Interviewer: The target is a bacterial ABM domain-containing protein: MYGLIGRMLSVDGQRDALLDLLLEGTGEMPGCVSYIVARDPKDPNGIWITEVWETQAHHMASLKLPAVQTTIAKARPIIAGFAERFETEPVLRS

The starting binder is a nanobody: EVQLAESGGGLVEPGGSLRLSCAASGRTISDDWLGWGRQAPGKQRELVATIKADGTTNYVDSVKGRFTISRDNAKNTVYLQMNSLKPEDTAVYYCNAVEGYWGAGPSLSWGQGTQVTVSS

Predicted starting complex, target first:
């Protein structure tokens, strides 16, 4: 299992639009176990993202998917930056 | 691996100006998204200015019109020009460099920070 926890920042006033794009672009991805997006309650532009993948290779391949690339292109103008990143080893209940 | 070193902080009176510099080493940052964050005591670090690889900039409202981010790829350096400084701008200022542009996956590095104090 390969886990990522990060915090993405939207352009001011665009957080919900960026959330919609994140949810649209991450529907069906090979090897994606979980993809959860959440508002940061302490920052009106902040989005916490928790990703779980079967392997790191699956995560890297997802960035090349045509649907993901289309979504990234739409989102790029409303992404302001990235503030946090943690790599994890998820443990699932058996 | 990239290492980031900030400089240019100090004590300045309200209304004054400072220019922060952030020198990168270990690799070229010309394809990175770059930014300046600040952290006041007891608060979460706030990204206040960013510049994308294509030169597109973004600012939070509290600094818009007063701060200018720029990059010099030939010098592997990012700058923050801070004008019309206010006491509420007092913080440790950190630069960051981001490889990748999506989700929780980008490689992200922060510098060690430089103190900016705005006080009479």
């Amino acid at each position: 299992m390969y886990g990522l926890i990060g915090r993405m920042l939207s352009v001011d006033g665009q957080r919900d639009a960026l959330l919609d794009l994140l949810l649209e672009g991450t529907g069906e991805m090979p090897g994606c176990v979980s993809y959860i997006v959440a508002r940061d309650p302490k920052d009106p532009n902040g989005i916490w993202i928790t990703e779980v993948w079967e392997t790191q290779a699956h995560h890297m391949a997802s960035l090349k998917l045509p649907a993901v690339q289309t979504t990234i292109a739409k989102a790029r103008p409303i992404i302001a930056g990235f503030a946090e990143r943690f790599e994890t080893e998820p443990v699932l209940r058996s | 691996e990239v290492q980031l070193a900030e400089s240019g902080g100090g004590l300045v009176e309200p209304g004054g100006s400072l220019r922060l510099s952030c020198a990168a080493s270990g690799r070229t940052i010309s394809d990175d998204w770059l930014g300046w964050g600040r952290q006041a005591p007891g608060k979460q670090r706030e990204l206040v200015a960013t510049i994308k690889a294509d030169g597109t900039t973004n600012y939070v409202d509290s600094v818009k019109g007063r701060f200018t981010i720029s990059r010099d790829n030939a010098k592997n350096t990012v700058y923050l020009q801070m004008n019309s400084l206010k006491p509420e701008d007092t913080a440790v200022y950190y630069c960051n460099a981001v490889e990748g542009y999506w989700g929780a996956g980008p490689s992200l590095s922060w510098g060690q920070g430089t103190q900016v104090t705005v006080s009479s």

How does it sit?

Designer: All structures and binding outcomes here are computational predictions based on a modelled interface, not measurements. Numbering is sequential along each chain, without an antibody scheme.

The binder's CDR3 sets Trp102 among hydrophobic target residues, including Met8, Leu22 and Ile72, and Ala104 against the target's strands. Binder Trp33, Val98, Pro106 and Leu108 surround target Phe82. From CDR2, Thr50 hydrogen-bonds to the target backbone at Ala80, and Lys52 at Arg76 and Ile79.

Interviewer: What does the first trial, Y101Q/P106W in CDR3, do?

Designer: It is expected to enhance affinity, and becomes the current lead. Binder Tyr101 only grazes the target, whereas Gln101 hydrogen-bonds to the backbone of target Arg76. Trp106 keeps proline's contact with target Phe82 and trades a backbone hydrogen bond to Arg85 for packing against it. Either swap could be responsible.

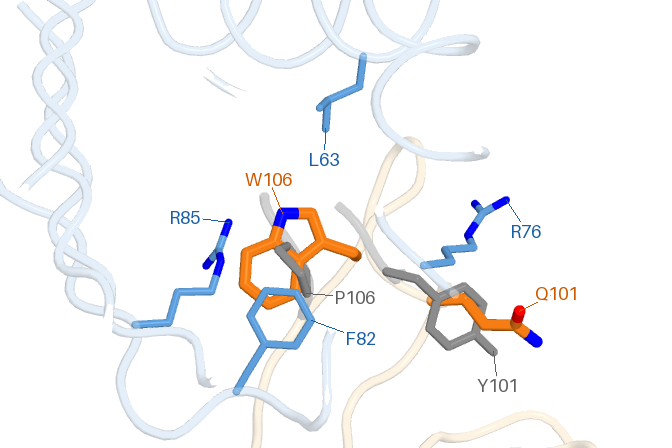
Y101Q/P106W, with old side chains gray, new ones orange, and target residues including Arg76, Phe82 and Arg85 blue. Throughout, dashed lines are the polar contacts of just the one model drawn; the text counts only contacts that most of the models share.

Interviewer: And L108I, further along CDR3?

Designer: It is predicted to bind far worse. Leucine rests on target Glu84 and Arg85, isoleucine on Phe82, Ala83 and Arg85. Framework contacts with target Arg7 and Asp40 disappear, so branching nearer the backbone may alter how the binder seats.

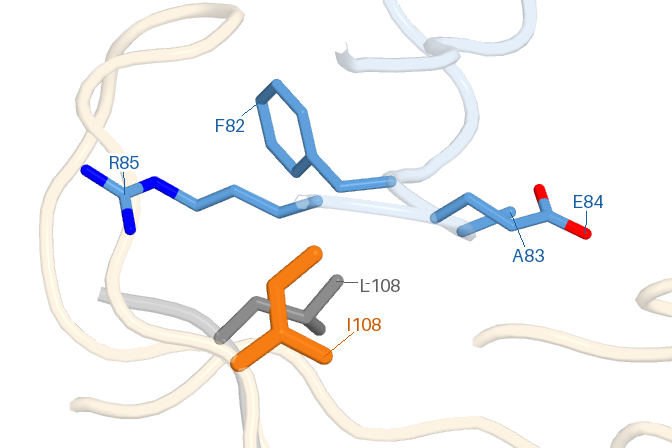
L108I beside target Phe82, Ala83, Glu84 and Arg85.

Interviewer: What about T50E in CDR2?

Designer: It underperforms badly in silico. Threonine touches target Ala80 and bonds to its backbone, while the glutamate variant cannot be placed reliably. A longer, charged side chain probably fits poorly so near that backbone.

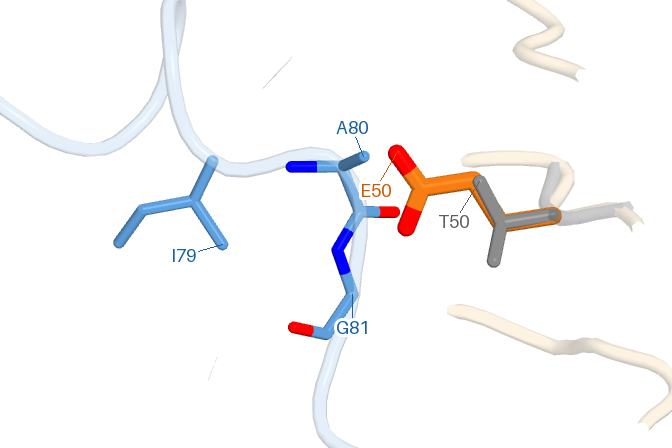
T50E overlaid on the earlier pose, near target Ile79, Ala80 and Gly81.

Interviewer: How does W106A/S107E fare?

Designer: This CDR3 pair is predicted to bind better and is carried forward. Ala106 still touches target Phe82 and restores the backbone hydrogen bond to Arg85. Where binder Ser107 hardly reaches that arginine, Glu107 forms a salt bridge. Charge pairing plausibly helps, though neither swap is tested alone.

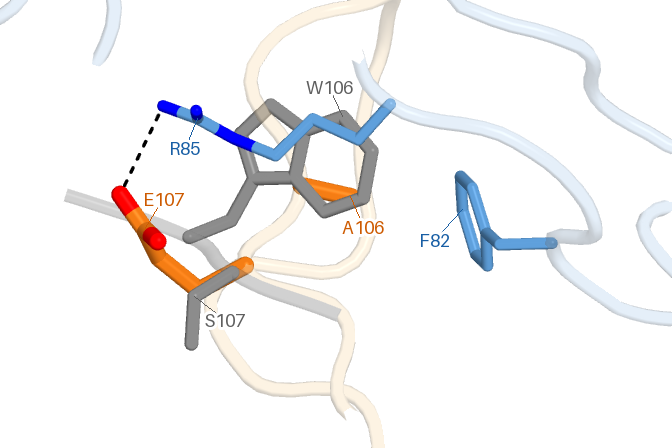
W106A/S107E with target Phe82 and Arg85.

Interviewer: What happens with N96D/G103S, also in CDR3?

Designer: Affinity is expected to fall sharply. In the current lead, Asn96 bonds to the backbone of target Phe82, and Gly103 skims target Met8, Tyr35 and Glu51. The variant has no dependable pose, so the new charge and crowding at the glycine both remain suspects.

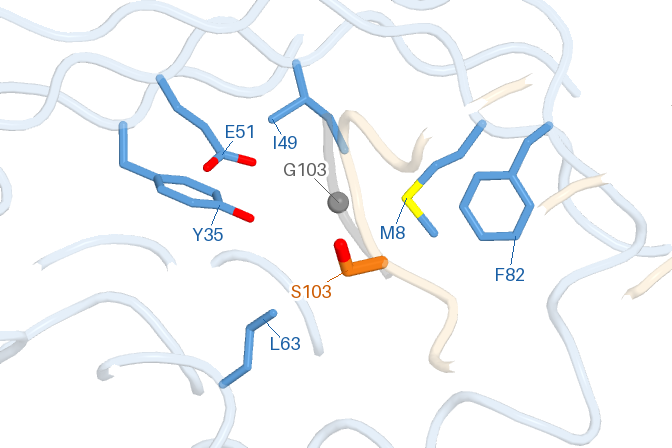
G103S overlaid on the earlier pose, among target Met8, Tyr35, Ile49 and Glu51.

Interviewer: And K52L in CDR2?

Designer: It is predicted to bind much worse, with no trustworthy pose. Lysine's amine donates hydrogen bonds to the target backbone at Arg76 and Ile79, where a helix ends. Leucine's side chain cannot, which likely explains the loss.

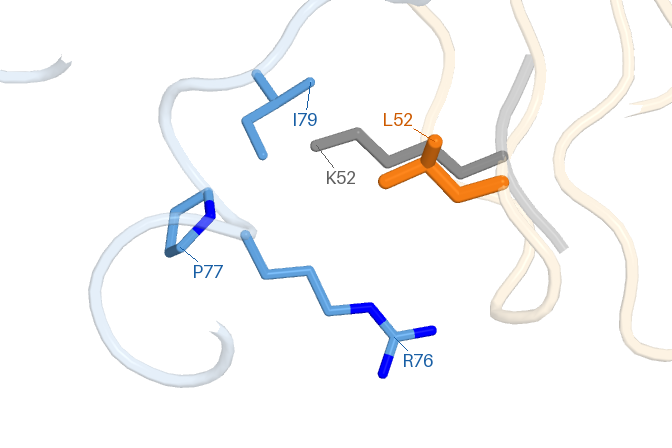
K52L near target Arg76, Pro77 and Ile79.

Interviewer: What does T50S do?

Designer: Predicted binding is essentially unchanged, so the current lead keeps threonine. Serine gives up packing on target Ala80 but retains the hydrogen bond, suggesting that the hydroxyl matters more than the methyl.

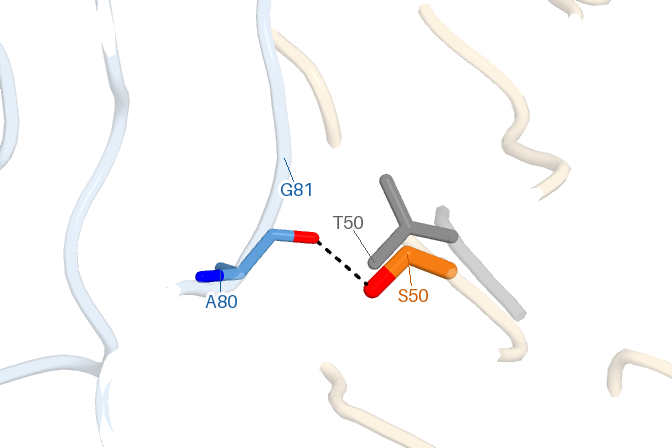
T50S beside target Ala80 and Gly81.

Interviewer: How about N96S/E107I?

Designer: That trial underperforms by a wide margin in silico. Ser96 loses the bond to target Phe82, and Ile107 gives up the Arg85 salt bridge, merely brushing target Met60 and Leu63. The binder also shifts, its Trp33 leaving target Arg76. Losing both polar links may unseat it.

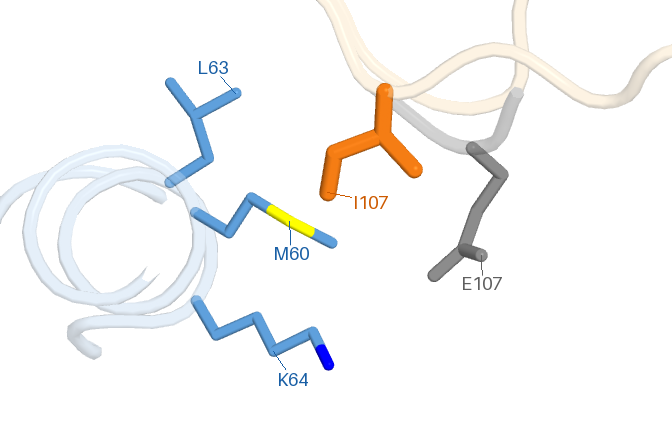
E107I with target Met60, Leu63 and Lys64.

Interviewer: And K52E/L108A?

Designer: The pair is expected to reduce affinity greatly, and no reliable pose emerges. Glutamate cannot donate lysine's hydrogen bonds, and alanine probably covers less of target Ala83, Glu84 and Arg85 than leucine does.

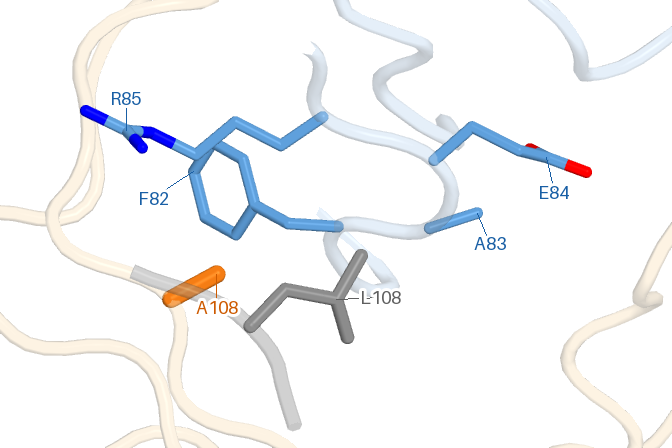
L108A alongside target Phe82 through Arg85.

Interviewer: What comes of A104G/E107S in CDR3?

Designer: It is predicted to bind worse. Ala104 nestles against target Leu4, Ile5, Ile49 and Glu51, its backbone bonding to Glu51, whereas glycine only grazes Leu63. Ser107 cannot keep the salt bridge to target Arg85. Both losses may contribute.

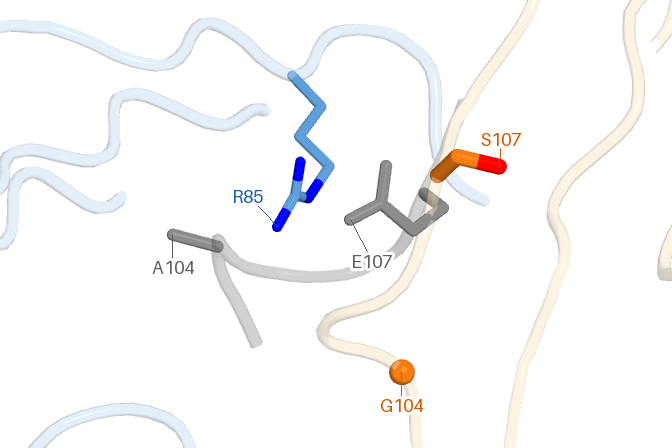
A104G/E107S with target Arg85.

Interviewer: And the neighbouring swap, G105L?

Designer: In silico, it underperforms severely. Glycine lightly touches target Leu4, Glu51, His59 and Arg85. Leucine reaches target Met60, but binder Ala104 loses its packing on target Ile5 and Ile49. The added bulk seems to displace this stretch of loop.

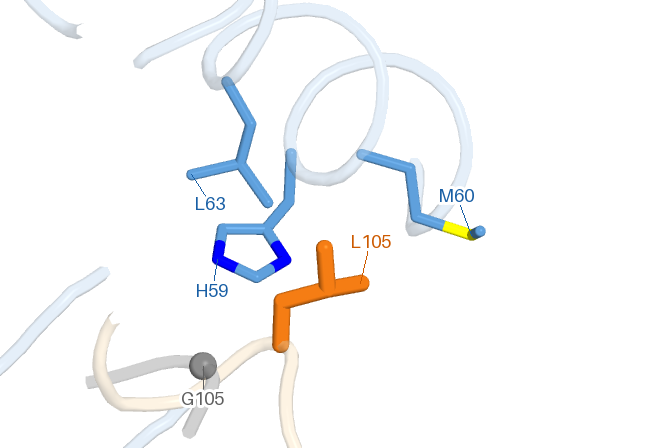
G105L near target His59, Met60 and Leu63.

Interviewer: What about G100N, earlier in that loop?

Designer: It outperforms the current lead in silico and replaces it. Neither residue holds a lasting target contact. Binder Leu108 moves from target Arg85 onto Phe82, while binder Asn96 loses its hydrogen bond and Trp110 its packing on target Ala83. These contacts don't explain the gain.

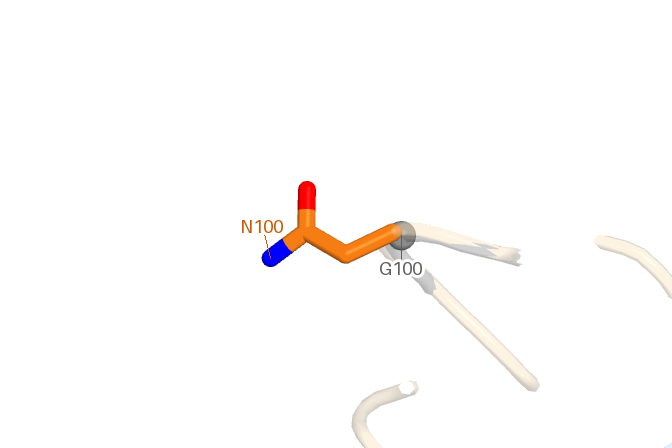
G100N, with no target residue close enough to draw.

Interviewer: How does K52Q/A106D do?

Designer: Much weaker binding is predicted. Gln52 bonds to the backbone of target Arg76 but misses Ile79. Asp106 gains a salt bridge to target Arg85 and contact with His59, while giving up alanine's packing on Phe82. The new charge pair apparently cannot offset the losses.

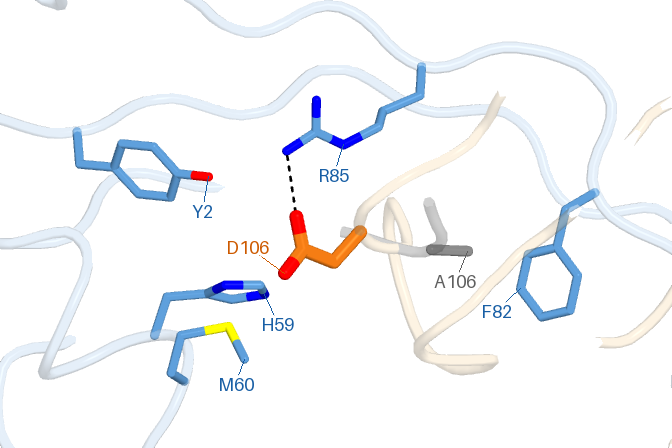
A106D among target His59, Met60, Phe82 and Arg85.

Interviewer: And W33L/W102F, in CDR1 and CDR3?

Designer: These swaps are expected to reduce affinity. Leu33 keeps target Phe82 but loses Arg76 and Ile79, and binder Lys52 loses its bond to Arg76. Phe102 still meets the target's helices but no longer packs against Met8, Leu63, Ala75 or Ile79. The smaller side chains probably fill these sites less completely.

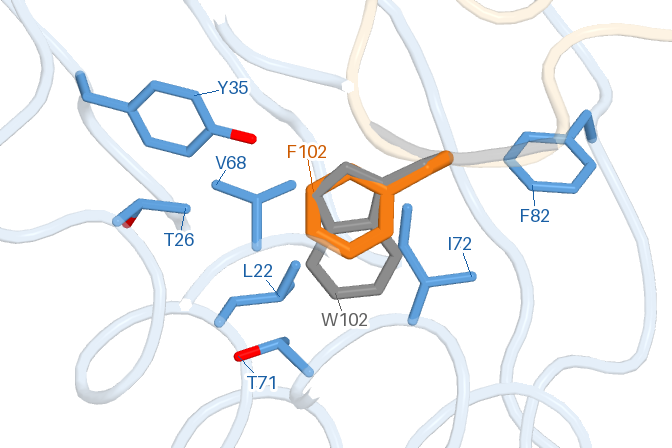
W102F among target Leu22, Thr26, Val68, Thr71 and Ile72.

Interviewer: What does K52W/A104T give?

Designer: A design predicted to bind far worse, with no credible placement. Tryptophan is unlikely to reproduce lysine's two bonds to the target backbone, and threonine may crowd alanine's spot on the strands. Their effects cannot be separated.

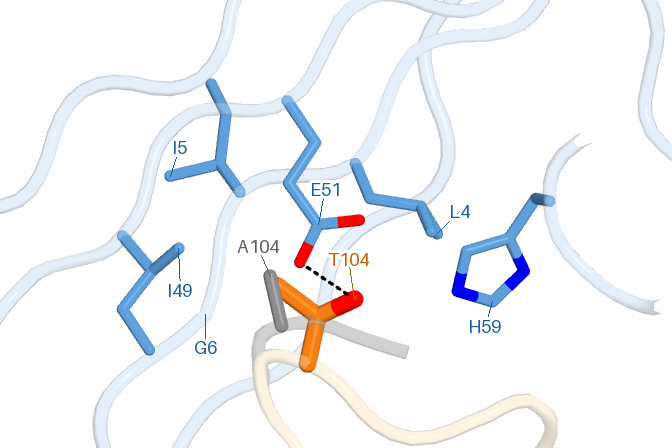
A104T near target Leu4, Ile5, Ile49 and Glu51.

Interviewer: What about T50V/K52G?

Designer: It underperforms heavily in silico. Neither new residue keeps hold of the target, so the bonds to its backbone at Arg76, Ile79 and Ala80 all go. Binder Leu47, Asn58 and Lys64 also lose contacts, suggesting that this whole side loosens.

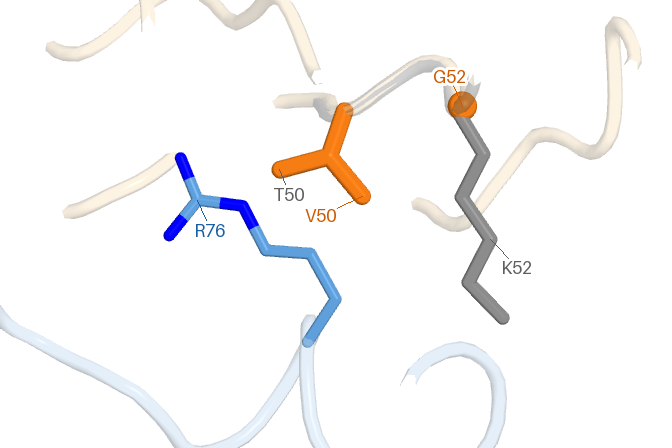
T50V/K52G with target Arg76.

Interviewer: And K52T/V98A?

Designer: A large drop in affinity is expected. Thr52 scarcely reaches target Ile79 and makes neither of lysine's bonds. In CDR3, Ala98 touches target Phe82 as valine does. The missing lysine fits the earlier pattern, although the smaller alanine may also cost something.

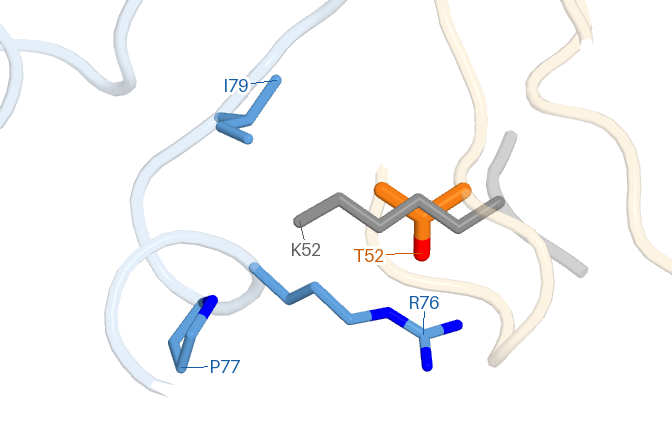
K52T beside target Arg76, Pro77 and Ile79.

Interviewer: Which design comes out best overall?

Designer: The one carrying G100N/Y101Q/P106A/S107E, which is predicted to bind far better than the start and has a confidently modelled interface. Its sequence is: EVQLAESGGGLVEPGGSLRLSCAASGRTISDDWLGWGRQAPGKQRELVATIKADGTTNYVDSVKGRFTISRDNAKNTVYLQMNSLKPEDTAVYYCNAVENQWGAGAELSWGQGTQVTVSS

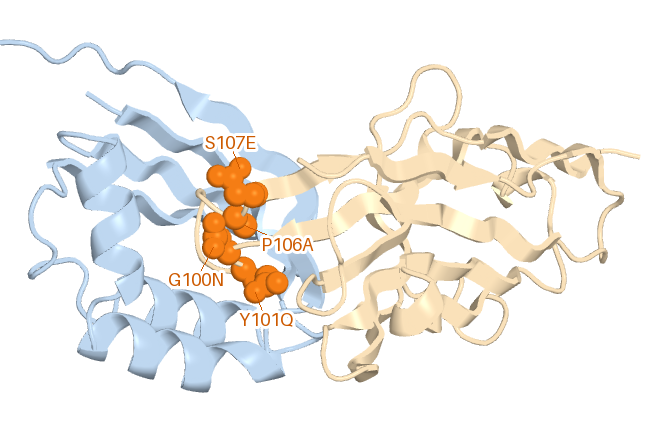
The final complex, with the target pale blue, the binder pale orange and the G100N/Y101Q/P106A/S107E side chains as orange spheres.

Interviewer: So what does this target want from a binder?

Designer: The predictions favor hydrogen-bond donors facing its backbone from Arg76 to Ala80: lysine at binder position 52, and threonine or serine at 50. They favor covering target Phe82 with binder Trp33, Val98, Gln101, Ala106 and Leu108, and setting Trp102 in the hydrophobic site by the helices. Against the strands, they favor the binder's small Gly103, Ala104 and Gly105, with Glu107 nearby to pair with target Arg85.

They argue against replacing binder Lys52, or placing glutamate at 50, bulk at 105 or isoleucine at 108. Each of those warnings is backed by a swap made on its own, while most other preferences come from paired swaps and are less certain.